The surface this binder covers on pantothenate synthetase from Corynebacterium glutamicum is built from helices, strands and loops, and mixes hydrophobic, polar and charged side chains. The binder is a 91-residue minibinder with three helices. All structures and changes in binding described here are computed, with nothing measured at the bench.

Target sequence: MQVATTKKALIDALLHHKSVGLVPTMGALHSGHASLVKAARAENDTVVASIFVNPLQFEALGDCDDYRNYPRQLDADLALLEEAGVDIVFAPDVEEMYPGGLPLVWARTGSIGTKLEGASRPGHFDGVATVVAKLFNLVRPDRAYFGQKDAQQVAVIRRLVADLDIPVEIRPVPIIRSADGLAESSRNQRLSADQRAQALVLPQVLSGLQRRKAAGEALDIQGARDTLASADGVRLDHLEIVDPATLEPLEIDGLLTQPALVVAAIFVGPVRLIDNIEL

Starting binder sequence: GEEEYMRFVKEIAEKANKDFRKLFGERGEEMLGEDGNLFTDKNKEILYQYALKHVREHPELADLSEDQVKKLAQDVVDRLANDYDEMMESF

Computed backbone of the complex, before any changes:
């Protein structure tokens, strides 16, 4: 495994490669990142992972210098990536990625970046789009891999490549679920046993909508919201049905006749959980 | 009301985020637990004490009961932990 800390070293490491899969990360890697690398390993001759805490994504959440100095276990991250079969790791510092400070030119997401999760995180998806565009120009991957658990991020990146004619195939990696259906997340470690049992209402409600669609039945979106809002130990943040390409709300008066994405967020005690399903 | 309550939670959480480096420092202070988790029990306690101080000193919150002060301070810590989790899962 080769580690590149400069753009030049990255470009030199990528000379003469034919099929490149990219897994962007911000470090502090875990089994969820291993699933992304596994998907990339299966489809590409060369697998590149990046490790970079992007300061542009955190300006709306406070001082980005604090998040830039967030402690990382680079040696542990590199060991995980080497074991998973990554060929090249790109791990630049902030000065390498943004010489002279923040960029003057940004990729702007418009309305797709200000809805849903973006409504509470102003500027976040513009920061994502900007760094992803930069990584795509540096790595020039054939395919890039992102977890479907962050459905708005996937939608933003799909629009980025479509709207700017970027020749990268976006590979959403399916949500990894435990046997009980709960989407895997580092947040799950913060749930008590009782809270974990309460959290199951989220995947159960989403599965119910999927079964209705498969059976040719009308969706009951308000019933799904009511179930989440009334569940013991659970507080509904949102549940929305949207166009997967634009994230615009869909008006469903009967049977679903178009592609749809259902996104939801709940609180179980202090822990916020997200999930989604494509219909 | 609840909207006003959440405004204070957000205000104090944002102040804690700006002061984050002062609270944990780069030198001699533990910013990362042995398992790589920034929100260790020790670090949550530091944030909780910070939040308690700012709730107690806030001029618009002077009439809160001690139970209400503690709940608001805990809600601040919970919000910071959720924001951190979202940051770590955004790629």
């Amino acid at each position: 495994m080769q580690v590149a800390t400069t753009k030049k070293a990255l470009i030199d490491a990528l000379l003469h490669h034919k099929s490149v899969g990219l897994v962007p990360t911000m470090g502090a890697l875990h089994s969820g990142h291993a699933s992304l690398v596994k998907a990339a390993r299966a489809e590409n001759d060369t697998v590149v992972a990046s490790i970079f805490v992007n300061p542009l994504q955190f300006e709306a959440l406070g001082d980005c210098d604090d998040y830039r100095n967030y402690p990382r276990q680079l040696d542990a991250d590199l060991a995980l990536l080497e074991e998973a079969g990554v060929d090249i790791v790109f791990a630049p510092d902030v000065e390498e990625m943004y010489p002279g400070g923040l960029p003057l030119v940004w990729a702007r997401t418009g309305s797709i970046g200000t809805k849903l999760e973006g409504a509470s995180r102003p500027g976040h998806f513009d920061g994502v789009a900007t760094v992803v565009a930069k990584l795509f120009n540096l790595v020039r991957p054939d395919r890039a891999y992102f977890g479907q658990k962050d459905a708005q991020q996937v939608a933003v990146i799909r629009r980025l490549v479509a709207d700017l004619d970027i020749p990268v195939e976006i590979r959403p990696v399916p949500i990894i679920r435990s046997a009980d259906g709960l989407a895997e997340s580092s947040r799950n470690q913060r749930l008590s046993a009782d809270q974990r049992a309460q959290a199951l209402v989220l995947p159960q409600v989403l599965s119910g909508l999927q079964r209705r669609k498969a059976a040719g039945e009308a969706l009951d979106i308000q019933g799904a919201r009511d179930t989440l809002a009334s569940a013991d130990g659970v507080r509904l943040d949102h549940l929305e049905i949207v166009d997967p390409a634009t994230l615009e709300p869909l008006e469903i008066d009967g049977l679903l006749t178009q592609p749809a994405l259902v996104v939801a967020a709940i609180f179980v005690g202090p822990v916020r959980l997200i999930d989604n399903i494509e219909l | 009301g609840e909207e006003e309550y959440m405004r204070f939670v957000k205000e104090i959480a944002e102040k804690a985020n700006k002061d984050f480096r002062k609270l944990f420092g780069e030198r001699g202070e533990e910013m990362l637990g042995e398992d790589g988790n920034l929100f260790t029990d020790k670090n949550k306690e530091i944030l909780y004490q910070y939040a308690l101080k700012h709730v107690r000193e806030h001029p618009e919150l002077a009439d809160l009961s001690e139970d209400q002060v503690k709940k608001l301070a805990q809600d601040v810590v919970d919000r910071l932990a959720n924001d951190y989790d979202e940051m770590m899962e955004s790629f």

Each round makes one or more swaps in the parent sequence, meaning the best binder so far. The starting design has no reliably predicted position on the target.

## Round 1

What comes of changing phenylalanine 20 to tryptophan in the binder's first helix?

The modelled interaction stays about the same, and the swap is dropped. Tryptophan offers a larger ring system and a hydrogen bond donor, but neither version settles on the target clearly enough to assign contacts.

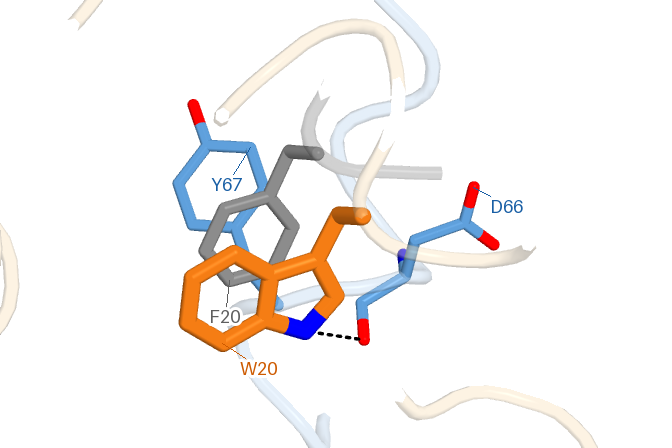
Phenylalanine 20 to tryptophan, with the old side chain in gray, the new in orange, and target residues Asp66 and Tyr67 in blue. These views use one predicted model apiece and draw its polar contacts as dashes; only those that persist from model to model count as bonds in the text.

## Round 2

How does the binder fare with asparagine 17 to glutamate in helix 1, plus aspartate 78 to leucine and aspartate 85 to glutamate in helix 3?

It underperforms in silico. The swaps add one negative charge, remove another and extend the reach of a third. With no dependable pose before or after, contacts cannot explain the loss.

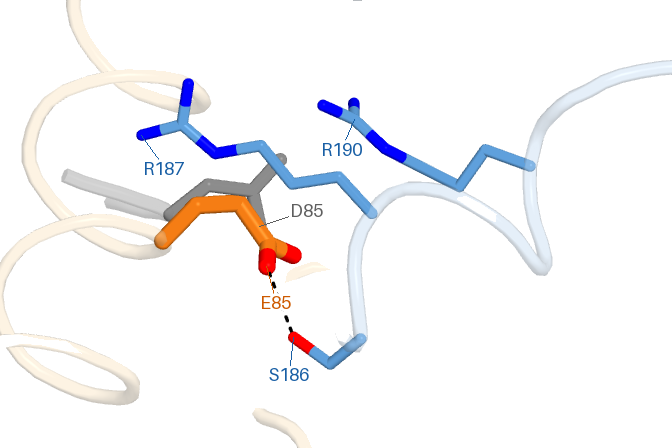
Aspartate 85 to glutamate, shown with target residues Ser186, Arg187 and Arg190.

## Round 3

What about leucine 47 to alanine in helix 2, with tyrosine 84 to phenylalanine and methionine 87 to threonine in helix 3?

The calculation disfavors this set. Two hydrophobic side chains shrink and a ring loses its hydroxyl, but the binder's placement remains uncertain and no single swap can be blamed.

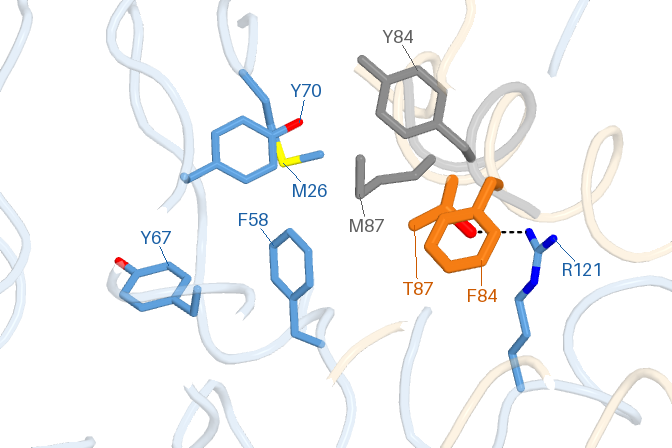
Methionine 87 to threonine and tyrosine 84 to phenylalanine, with target residues Met26, Phe58, Tyr67 and Tyr70.

## Round 4

What happens with asparagine 82 to tyrosine and glutamate 89 to glutamine in helix 3, plus phenylalanine 91 to isoleucine at the binder's tail?

The result is a predicted loss, so the starting design remains the parent sequence. The end of the chain gains one ring, loses another and gives up a charge, still without a trustworthy pose to interpret.

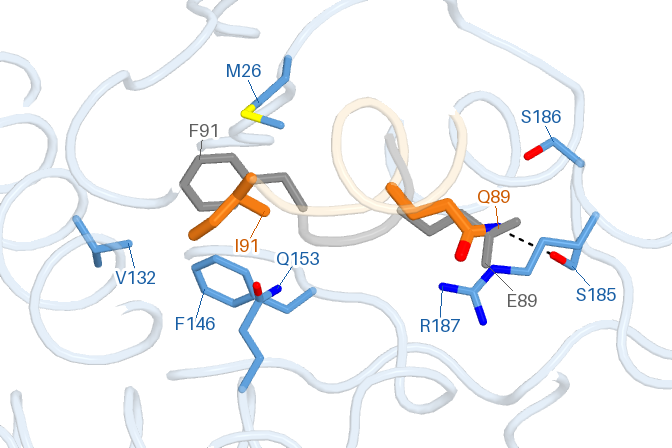
Phenylalanine 91 to isoleucine and glutamate 89 to glutamine, with target residues Met26, Phe146, Gln153 and Ser186.

## Round 5

What follows from arginine 21 to methionine and phenylalanine 24 to valine in helix 1, together with tyrosine 84 to histidine in helix 3?

The modelled interaction gets stronger, and all three swaps enter the parent sequence. The binder now takes a definite position. Its Met21 rests against target Asp66 and Tyr67, its Val24 against target Tyr70, and its His84 against target Tyr67.

Flexible, uncharged methionine suits an aromatic surface, and the smaller side chains at 24 and 84 may leave room for the two target tyrosines. Since the swaps arrive together, the credit belongs to the set.

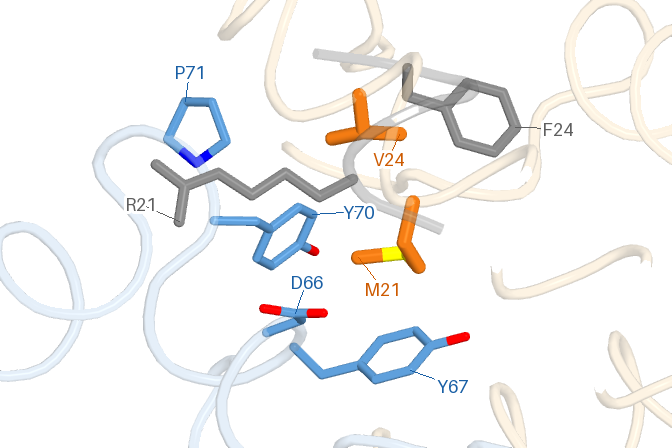
Arginine 21 to methionine and phenylalanine 24 to valine, with the old binder laid onto the new pose beside target Asp66, Tyr67, Tyr70 and Pro71.

## Round 6

How does glycine 36 to asparagine, in a binder loop, compare?

The calculation has no real preference, so glycine stays. Gly36 has no consistent target partner, and asparagine only grazes target Gln73 and Ala76. Elsewhere, binder Phe91 trades packing against target Gln153 for a backbone hydrogen bond to it, while binder Met88 loses its backbone hydrogen bond to target His30.

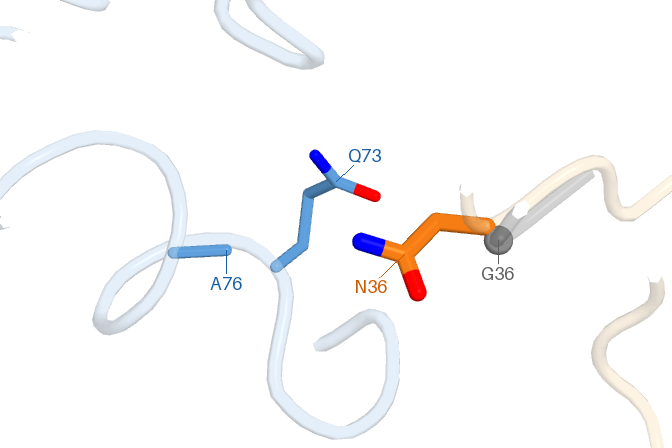
Glycine 36 to asparagine, with target residues Gln73 and Ala76.

## Round 7

What is the effect of glutamate 89 to arginine, near the end of helix 3?

It brings a large predicted loss. Binder Glu89 forms a salt bridge with target Lys149 and hydrogen bonds with target Ser185 and Ser186, including the latter's backbone. With arginine, the binder can no longer be placed reliably. A site offering a positive charge and hydrogen bond donors suits a carboxylate, and probably repels a longer, positive side chain.

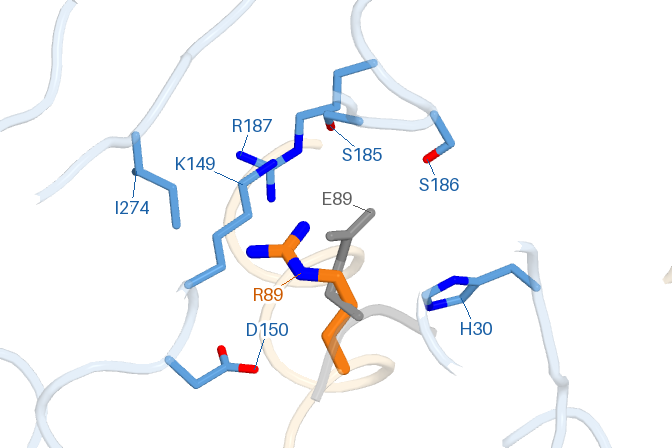
Glutamate 89 to arginine, with target residues Lys149, Ser185, Ser186 and Arg187.

## Round 8

What results from asparagine 17 to tyrosine in helix 1, combined with asparagine 82 to tyrosine and serine 90 to tryptophan in helix 3?

This variant is expected to be a weaker binder. In the parent sequence, Asn17 hydrogen bonds to target Tyr67 and the backbone of target Leu61. Binder Asn82 only brushes target Arg187, and binder Ser90 lightly meets target Met26, Asp150 and Gln153. The three bulky rings leave the pose unresolved, perhaps through crowding or lost hydrogen bonds, though this round cannot separate their effects.

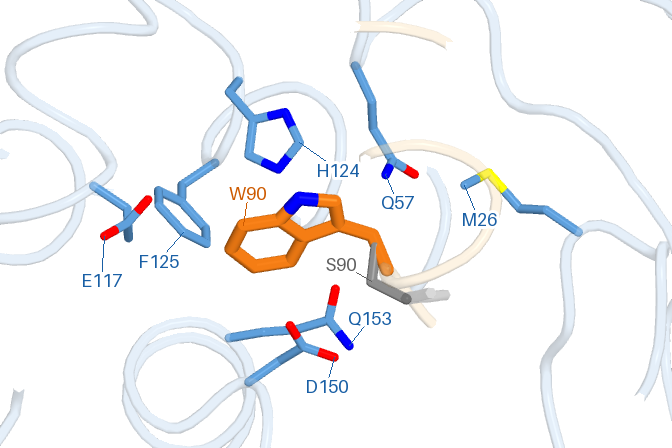
Serine 90 to tryptophan, with target residues Met26, Gln57, His124, Asp150 and Gln153.

## Round 9

How does aspartate 85 to glutamine play out in helix 3?

The modelled interaction gets weaker. Binder Asp85 lies against target Arg187 and forms salt bridges with both it and target Arg190, whereas the glutamine variant has no well-defined placement. Glutamine can still hydrogen bond but is neutral, so the missing negative charge is a likely cause.

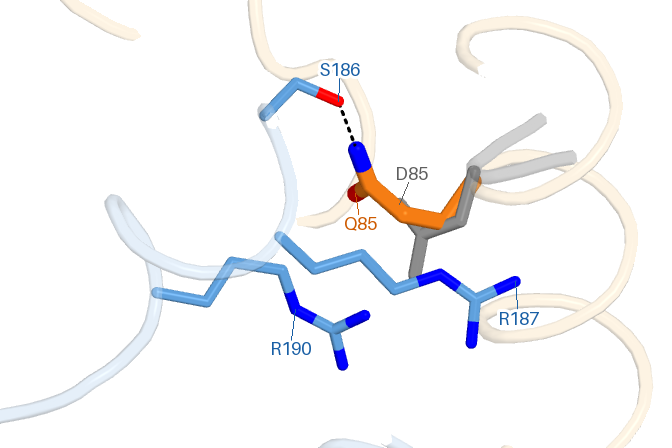
Aspartate 85 to glutamine, with target residues Ser186, Arg187 and Arg190.

## Round 10

What does methionine 87 to proline do in the same helix?

It underperforms in silico by a wide margin. Binder Met87 nestles among target Met26, Val53, Phe58 and Tyr67, and with proline no convincing pose remains. Proline has less reach into this hydrophobic patch and lacks the backbone hydrogen that a helix uses for bonding, so it may disturb both packing and shape.

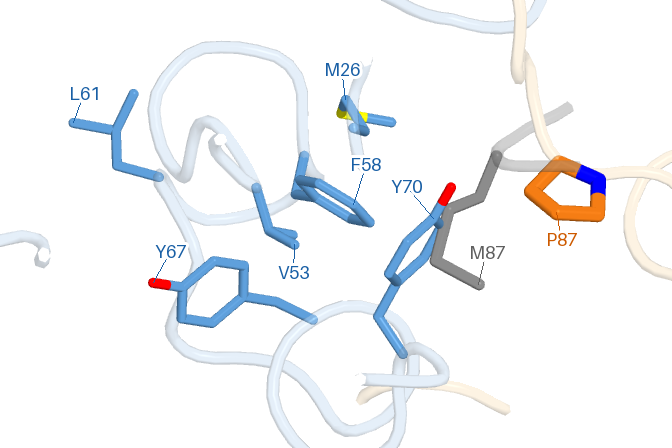
Methionine 87 to proline, with target residues Met26, Val53, Phe58 and Tyr67.

## Round 11

Where do methionine 21 to glutamine in helix 1, leucine 38 to methionine in a loop and arginine 79 to leucine in helix 3 leave the design?

Predicted binding is essentially unchanged, and none is carried forward. Binder Gln21 keeps the contact with target Tyr67 but loses Asp66, while binder Met38 reaches target Tyr67 as well as Tyr70. Binder Arg79 has a salt bridge to target Glu59 and touches Ala60; leucine simply leans on Glu59.

Binder Met88 also loses its backbone bond to target His30, and binder Phe91 its packing with target Phe146. The effects may offset one another or each be small.

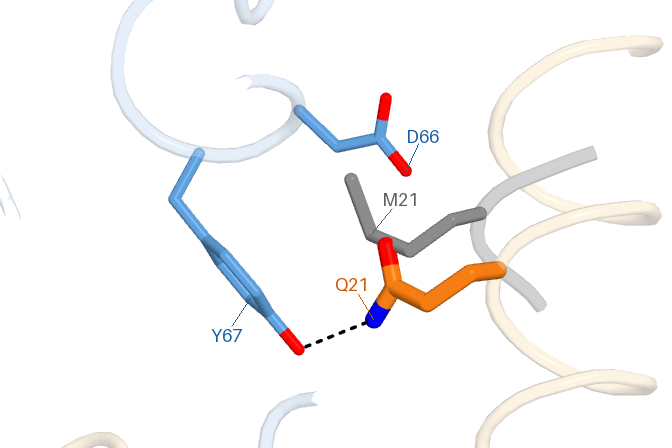
Methionine 21 to glutamine, with target residues Asp66 and Tyr67.

## Round 12

What comes of asparagine 82 to tryptophan in helix 3?

It performs about equally in silico and is set aside. Where asparagine skims target Arg187, tryptophan lies against target Arg121 and Arg272. Binder Glu89 gains contact with target Arg187, and binder Met88 loses its backbone bond to target His30. Aromatic rings often pair well with arginine, but here the added contact brings no clear predicted benefit.

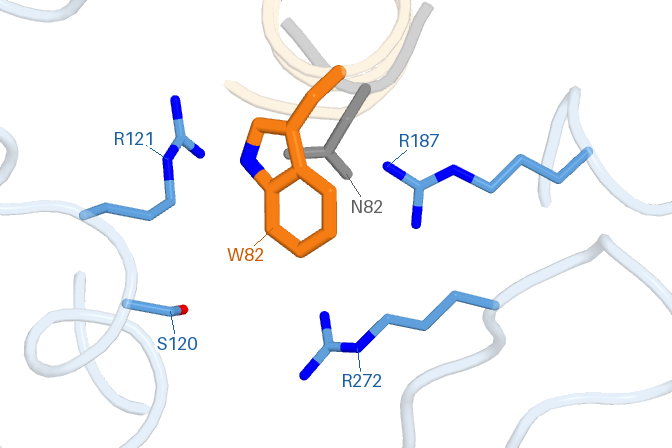
Asparagine 82 to tryptophan, with target residues Ser120, Arg121, Arg187 and Arg272.

## Round 13

And what of asparagine 82 to glutamine?

The modelled interaction holds steady, so asparagine is kept. The longer amide exchanges a faint touch on target Arg187 for one on target Arg121. Alongside the tryptophan result, this suggests that position 82 contributes little in this pose.

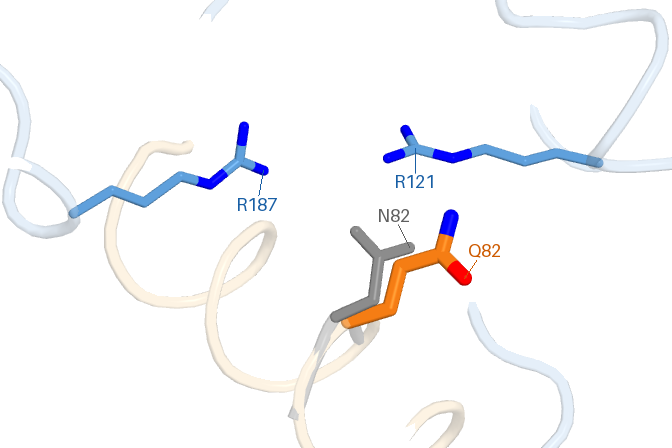
Asparagine 82 to glutamine, with target residues Arg121 and Arg187.

## Round 14

How does asparagine 17 to tyrosine, in helix 1, fare on its own?

It is disfavored by the calculation. The small amide that bonds to target Tyr67 and the target Leu61 backbone is gone, and the binder's position becomes uncertain. Tyrosine probably carries its hydroxyl too far out to replace those bonds. This swap could account for the loss in round 8, though that does not clear the other two.

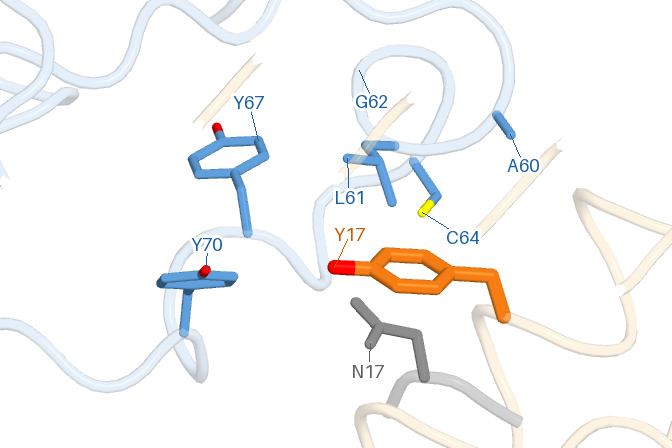
Asparagine 17 to tyrosine, with target residues Leu61, Gly62, Tyr67 and Tyr70.

## Round 15

What is the effect of glutamate 14 to lysine in helix 1?

It gives a predicted gain and joins the parent sequence. Glutamate hardly reaches target Glu59 and Ala60, whereas lysine settles against both and against target Gly62, with a hydrogen bond between its own backbone and that of Ala60. Binder Ala13 also meets target Ala60, while binder Asp83 loses its bond to that residue's backbone. Replacing a negative charge near target Glu59 plausibly lets the helix sit closer.

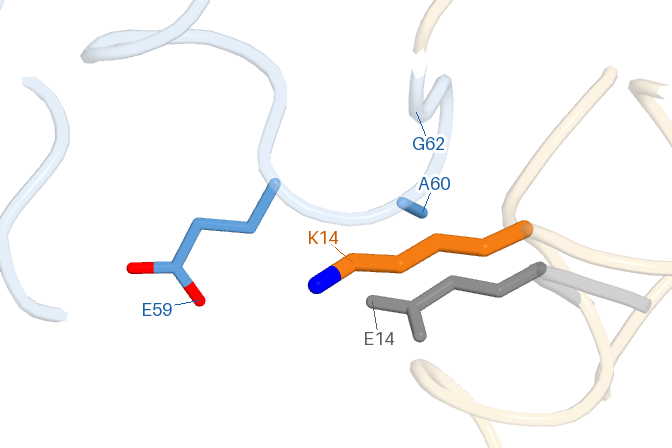
Glutamate 14 to lysine, with target residues Glu59, Ala60 and Gly62.

## Round 16

What happens with methionine 87 to isoleucine in helix 3?

The variant is expected to be a much stronger binder, and the swap is kept. Methionine here contacts target Val53, Phe58 and Tyr67. With isoleucine the pose shifts, and the side chain sits among target Gln57, Phe58, Leu61, Arg121 and His124.

Binder Lys18 gains a salt bridge to target Asp66, and binder Val24 and Leu32 meet target Pro71. In exchange, binder Lys10 loses its salt bridge to target Glu59, and binder Ala13 and Lys14 leave target Ala60. The compact, branched side chain appears to allow a better seating of the whole binder, so the gain may extend beyond local packing.

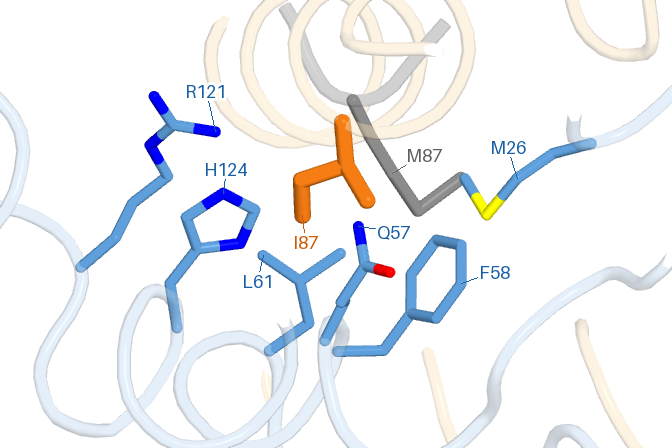
Methionine 87 to isoleucine, with the old binder laid onto the new pose beside target Gln57, Phe58, Leu61, Arg121 and His124.

## What the predictions favor

The round 16 design ranks best and far outperforms the start in silico, with a confidently modelled interface. It differs from the start by carrying Lys14, Met21, Val24, His84 and Ile87.

Final binder sequence: GEEEYMRFVKEIAKKANKDFMKLVGERGEEMLGEDGNLFTDKNKEILYQYALKHVREHPELADLSEDQVKKLAQDVVDRLANDHDEIMESF

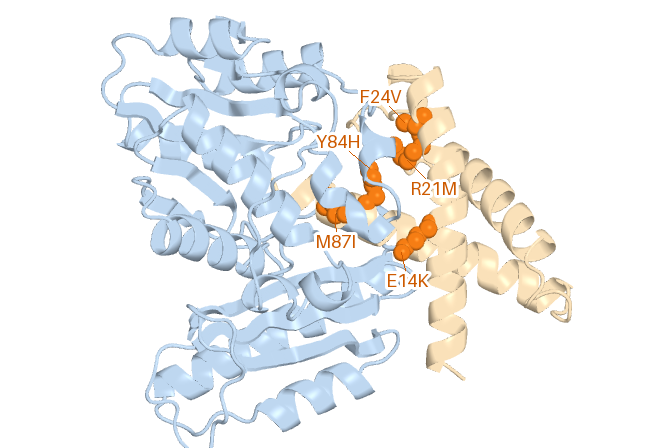
The whole final complex, with the target in pale blue, the binder in pale orange and side chains that differ from the start as orange spheres.

The predictions favor a binder whose third helix and tail supply both hydrophobic and acidic side chains. Isoleucine is preferred at 87. Beside it, binder Met88 covers target Met26, Val53, Phe58 and Tyr70, and binder Phe91 lodges among target residues including Pro24, Val132 and Phe146, though neither is tested alone. Binder Asp85, Glu86 and Glu89 pair with the target's basic cluster of Lys149, Arg187, Arg190 and Arg272, and single swaps support the acids at 85 and 89.

Along helix 1, the calculation favors lysine over glutamate at 14 and a small hydrogen-bonding amide at 17. Binder Met21, Val24 and His84 are favored as a group against target Tyr67, Tyr70 and Pro71. Larger side chains at binder positions 36 and 82 bring no predicted advantage. The choices to avoid, by these predictions, are a bulky ring at 17, loss of the charge at 85 and, above all, proline at 87 or arginine at 89.